Side-chain swaps in a minibinder against an Amycolatopsis DUF3558 protein

The site on this DUF3558 domain-containing protein from Amycolatopsis posed a problem of mixed chemistry. Its strands and flanking loops were rich in serine, threonine and glycine, with scattered charges and few large nonpolar groups. A binder had to fit this surface while compensating for the water displaced from its polar atoms.

Target sequence: MWRPTKSDNGCASQKHGFGSVSIYLVPEAGIDQLSPGQGSKIPTRVGSREAVEIPGDAGKQACTVAIAVTKGSRMTASTSLNKGTNEEACALSREIATAAEPELPRGN

Starting binder sequence: QDVDVSVKYKDGKPHVVIKINGQTVEVRMKSSEAEEKAKEVKERIEKMLKDGAKSAPLTLKNDDNDEFEHYELLVKDGKIKIKKMQ

All structures and outcomes described here were predicted by computation, and none was measured. The 86-residue minibinder met the target through helix 1, an adjoining loop and strands 4 to 6. Each design made one swap in the best binder so far, called the reference, and was compared with it.

1. P57Q replaced a proline on binder strand 4 that rested against target L34. Predicted binding was improved, and this design became the reference. The glutamine formed hydrogen bonds with target D57, T64, T76 and S78, while binder M48 gained contact with target S35. An amide can both donate and accept hydrogen bonds, so it probably satisfied a cluster of polar groups that proline could not.

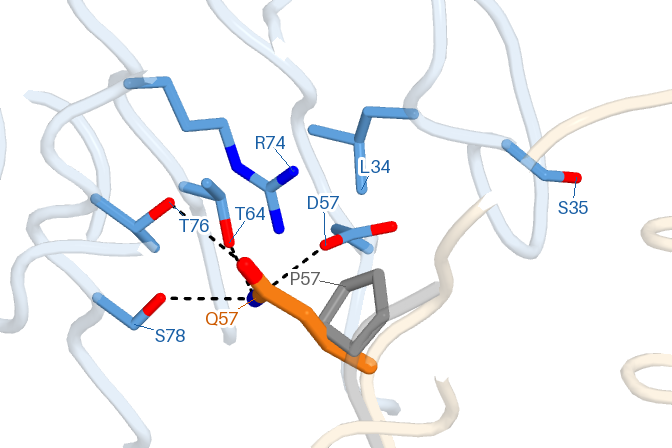
The P57Q swap, with the old side chain in gray, the new one in orange and target residues, including L34, D57, T64, T76 and S78, in blue. Here and below, any dashes link polar atoms that lie close in one sampled model; the text goes by what most predictions agree on, which may be fewer bonds.

2. E72R reversed the charge of a strand 5 glutamate that formed a salt bridge with target R74. Predicted binding was essentially unchanged, and the reference stood. The arginine lay against target V26 and paired with target E28. Binder Q57 lost its bonds to target D57 and T64 but gained one to R74, so the gains and losses may have cancelled.

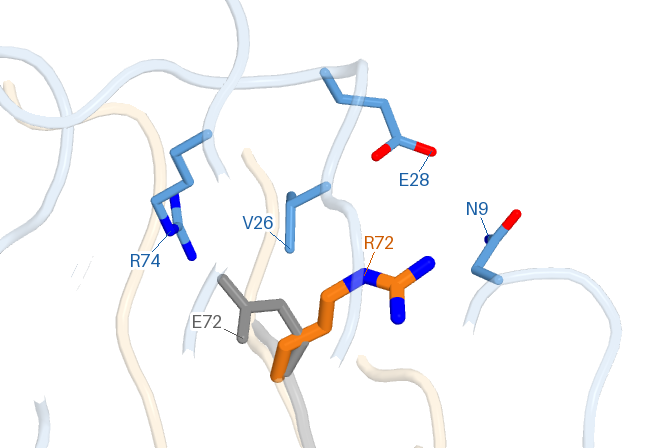
The E72R swap beside target V26, E28 and R74.

3. On strand 5, F68N removed a ring that contacted target G19, S20, S80, L81 and N82. The swap was computed to be about neutral and was not kept. Asparagine preserved the backbone hydrogen bond to target Q14 and bonded to S20, while binder Q57 added contacts with target L34 and R74. These gains possibly offset the loss of aromatic packing.

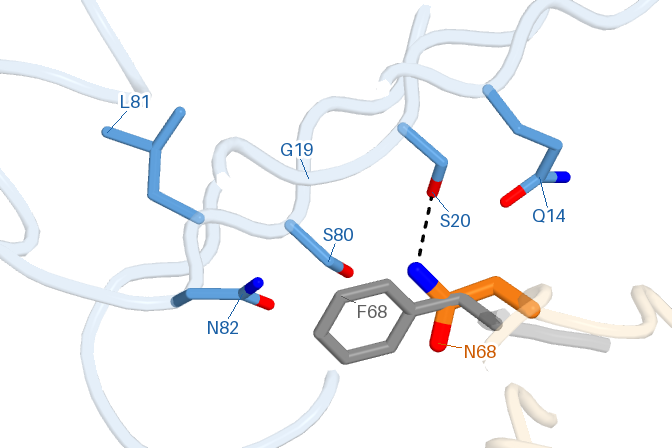
The F68N swap with target Q14, G19, S20, S80, L81 and N82.

4. L74F enlarged a strand 5 leucine that leaned on target E28. Predicted binding stayed about the same, so leucine was retained. The phenylalanine found no lasting partner on the target, which suggested that the original contact contributed little.

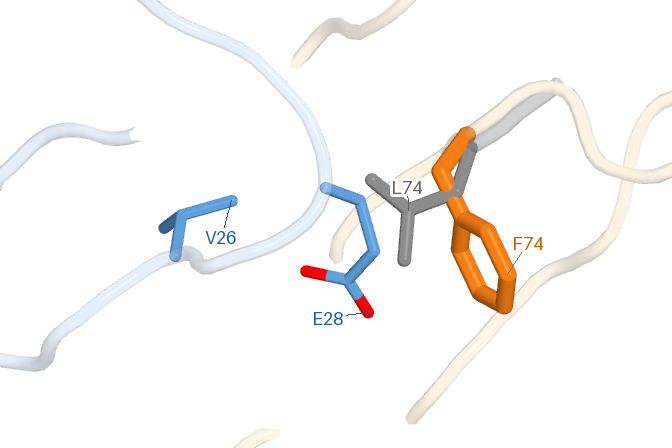
The L74F swap near target V26 and E28.

5. E36D shortened a helix 1 glutamate that formed a salt bridge with target K60. The computed effect was negligible, and the reference was kept. Aspartate made no stable contact with the target. Salt bridges at the edge of an interface compete with water, which may explain why this one was dispensable.

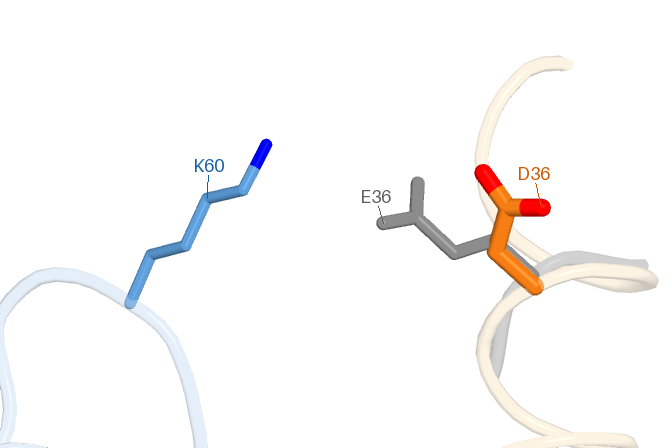
The E36D swap and target K60.

6. Also in helix 1, K37Q neutralized a lysine that only grazed target A58. Predicted binding was effectively unchanged, and the swap was dropped. The glutamine had no persistent target contact, although binder Q86 gained a backbone hydrogen bond to target Y24. The positive charge appeared to matter little here.

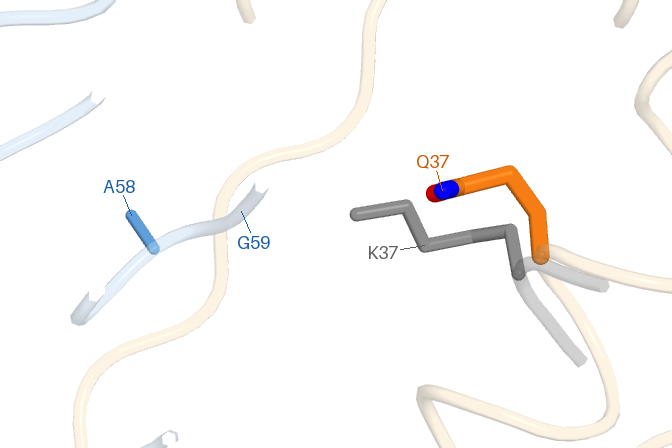
The K37Q swap beside target A58 and G59.

7. Q86V altered the binder's C-terminal residue, on strand 6, where glutamine touched target A12 and hydrogen-bonded to Q14. The swap was computed to be favorable and was carried forward with P57Q. Valine settled against target G10, C11 and A12. Elsewhere, binder K47 bonded to the backbone of target P36, binder K83 bonded to target N9, and binder E72 packed against target Y24. A compact nonpolar group probably fitted this stretch of small residues better than a flexible amide.

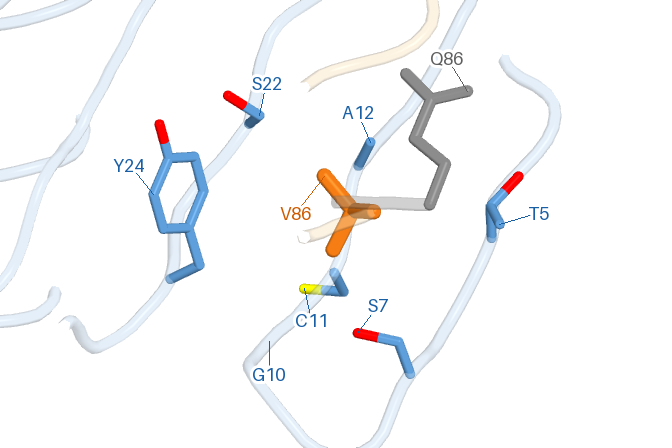
The Q86V swap with target G10, C11, A12, Y24 and nearby residues.

8. S55E changed a strand 4 serine that made backbone-to-backbone hydrogen bonds with target Q33 and S35 and also bonded to R74. Predicted binding was greatly reduced, and serine stayed. The glutamate formed a salt bridge with target R74, but the backbone pairing disappeared, as did that between binder K54 and target Q33. Binder M48 also lost its contact with target S35. The longer, charged side chain probably could not fit while the main chains lay close together, and the ion pair did not compensate.

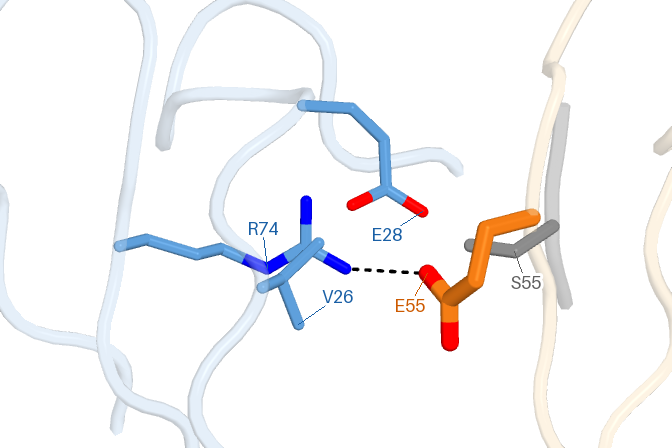
The S55E swap near target V26, E28 and R74, with the old binder superimposed on the new pose.

9. K83R exchanged a strand 6 lysine that hydrogen-bonded to target N9 and paired with target E28. The design left predicted binding about where it was and was not adopted. Arginine kept the salt bridge without the bond to N9, suggesting that either cation could serve.

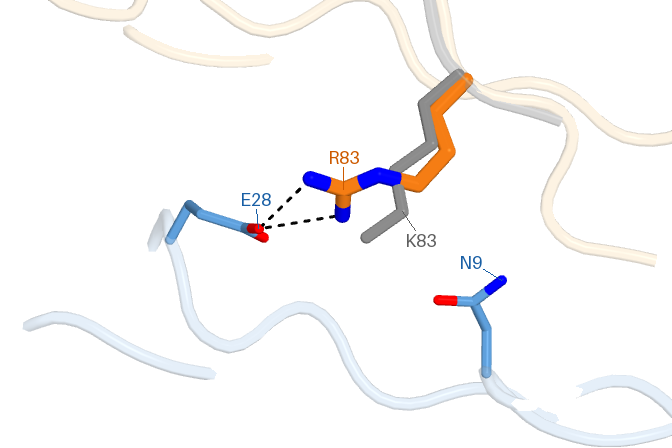
The K83R swap with target N9 and E28.

10. M85N replaced a strand 6 methionine that lay against target N9 and Y24 and made backbone hydrogen bonds to S7 and N9. This swap was computed to be unfavorable and was discarded. Asparagine still touched Y24 and bonded to N9, but of the backbone bonds only that to S7 remained. Binder H70 and E72 also lost their packing against target S22 and Y24, respectively. The short polar group was probably a poor substitute for methionine's nonpolar chain beside the tyrosine ring.

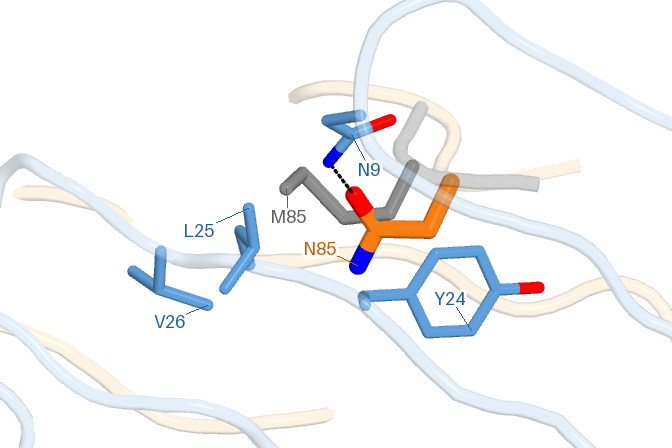
The M85N swap beside target N9, Y24, L25 and V26.

11. E67D shortened a strand 5 glutamate that paired with target R3 and rested on target Q14. Predicted binding was practically unchanged, so the reference remained. Aspartate reproduced both interactions, implying that the site tolerated either length of acidic side chain.

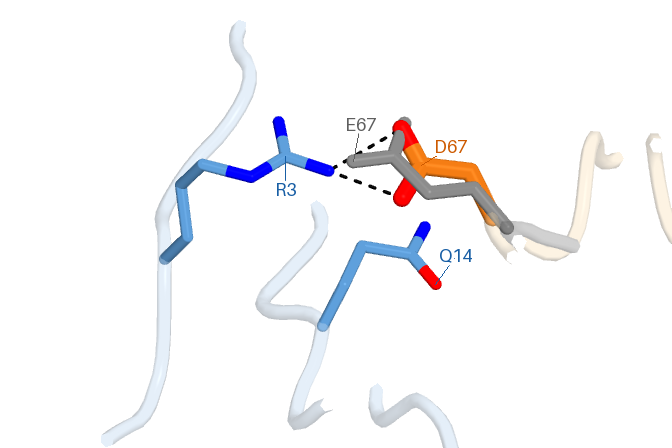
The E67D swap with target R3 and Q14.

12. E36D was tried again in helix 1, this time in a reference whose glutamate had no stable target contact. The swap was computed to be roughly neutral and was not retained. Aspartate likewise engaged nothing consistently, as expected of a peripheral position.

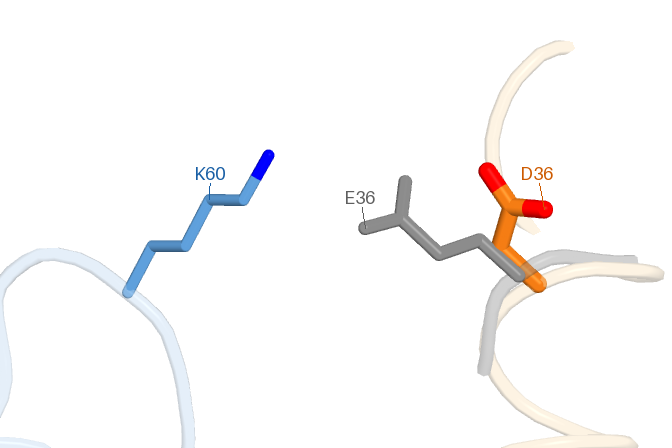
The repeated E36D swap, shown with target K60.

13. V86N put an amide in place of the terminal valine, which sat against target G10, C11 and A12. Predicted binding was reduced, and valine was kept. Asparagine made a backbone hydrogen bond to target Y24 but gave up the valine's packing, and binder E72 lost its hydrogen bond to that tyrosine. Since valine had outperformed both glutamine and asparagine, nonpolar contact seemed more useful here than hydrogen bonding.

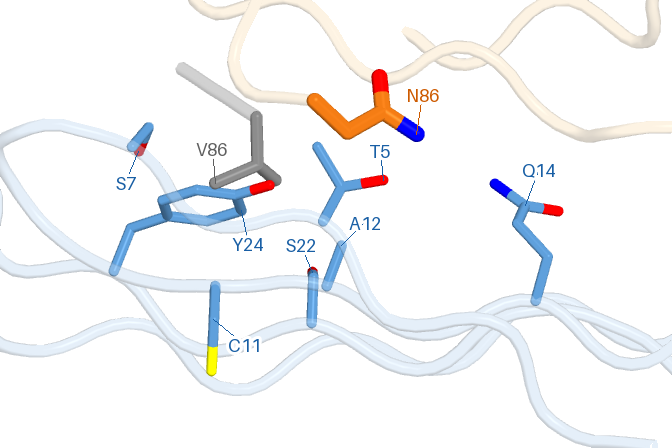
The V86N swap among target residues including C11, A12, Q14 and Y24.

14. K84R changed a strand 6 lysine that only brushed target N9. No appreciable change in predicted binding followed, and the reference stood. Arginine made the same marginal contact. Side chains alternate between the faces of a strand, so this one probably pointed away from the surface engaged by binder K83 and M85.

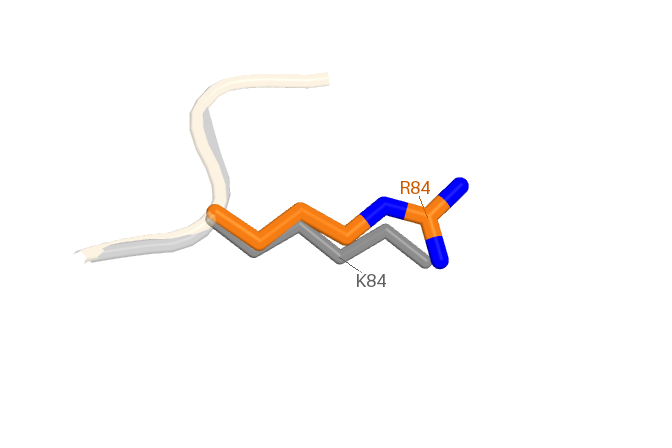
The K84R swap, with no target residue close enough to be drawn.

15. Q57P restored the original strand 4 proline, removing the glutamine that bonded to target D57, T64, T76 and S78. The reversal was computed to be unfavorable, and glutamine was retained. Proline made only glancing contacts with target Y24, L34, S35 and D57. This agreed with design 1 and supported the inference that the polar network mattered, even with valine now at binder position 86.

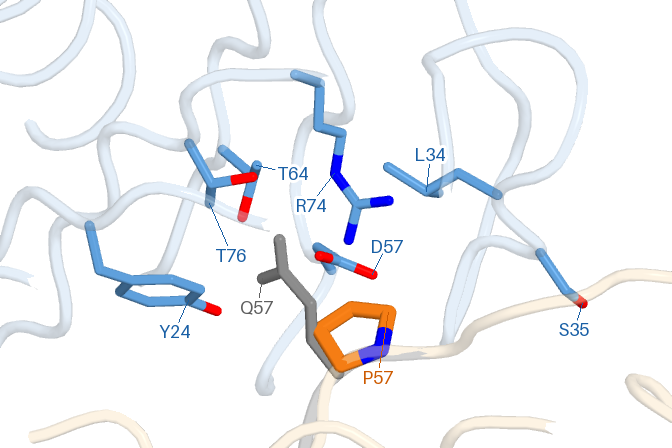
The Q57P swap with target residues including L34, D57, T64 and T76.

16. M85F introduced a ring in place of the strand 6 methionine, which contacted target S7, N9 and Y24. Predicted binding was reduced, so methionine stayed. Phenylalanine touched target N9, Y24 and V26 and kept the backbone bond to S7, but lost that to N9. Asparagine had lost the same backbone bond, suggesting that methionine's flexible, unbranched chain allowed side-chain packing and main-chain bonding together.

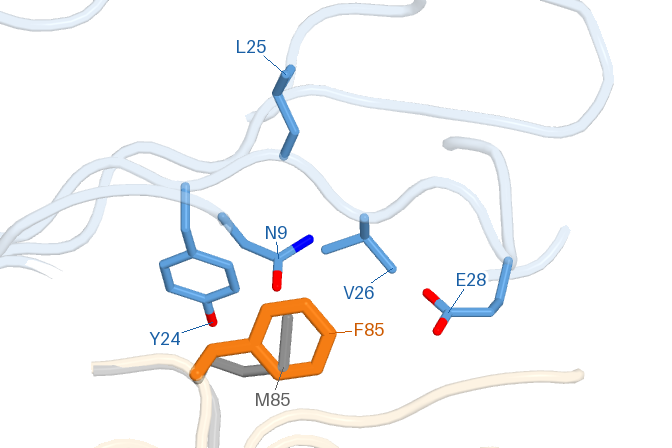
The M85F swap near target N9, Y24, L25, V26 and E28.

17. R28E reversed the charge of an arginine on binder strand 3 that had no lasting contact with the target. Predicted binding was improved, and the design became the reference. The glutamate made no stable target contact either, and binder R44 lost its packing against target G37. The contacts did not explain the gain, although an effect on overall charge or on the binder's own fold was possible.

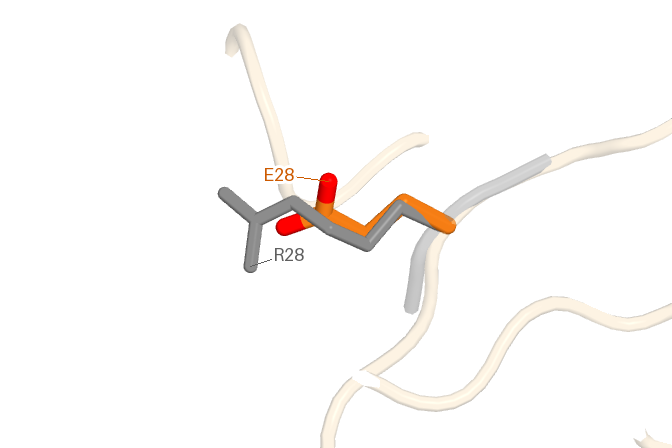
The binder's R28E swap, with no target residue near enough to be shown.

Design 17 was the best overall. It combined R28E, P57Q and Q86V, its predicted binding was greatly improved over the start, and its interface was modelled with confidence.

Final binder sequence: QDVDVSVKYKDGKPHVVIKINGQTVEVEMKSSEAEEKAKEVKERIEKMLKDGAKSAQLTLKNDDNDEFEHYELLVKDGKIKIKKMV

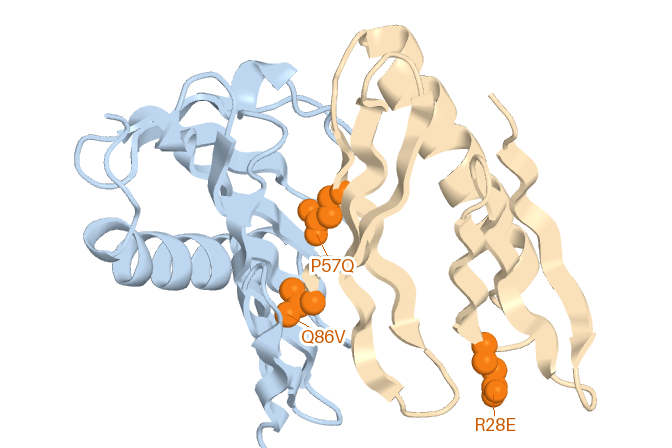
The whole final complex, with the target in pale blue, the binder in pale orange and the side chains that differ from the start as orange spheres.

The predictions favored a binder anchored through strands 4 and 6. On strand 4, they favored a small serine at position 55, with its backbone paired to target Q33 and S35, and a glutamine at 57 that reached target D57, T64 and S78. On strand 6, they favored flexible, nonpolar methionine at 85 against target N9 and Y24, and compact valine at 86 over target G10, C11 and A12. Glutamate was also preferred to arginine at binder position 28, for reasons that remained unclear.

Strand 5 supplied a broad contact surface but was more tolerant. Either acid served at binder position 67 opposite target R3, and positions 68 and 72 accepted quite different side chains that found alternative contacts. Either lysine or arginine suited binder position 83 opposite target E28, and the swaps tried at 36, 37, 74 and 84 made little difference. The predictions disfavored proline at 57, asparagine or phenylalanine at 85, amides at 86 and, most strongly, a glutamate at 55 that gained a salt bridge at the expense of backbone pairing.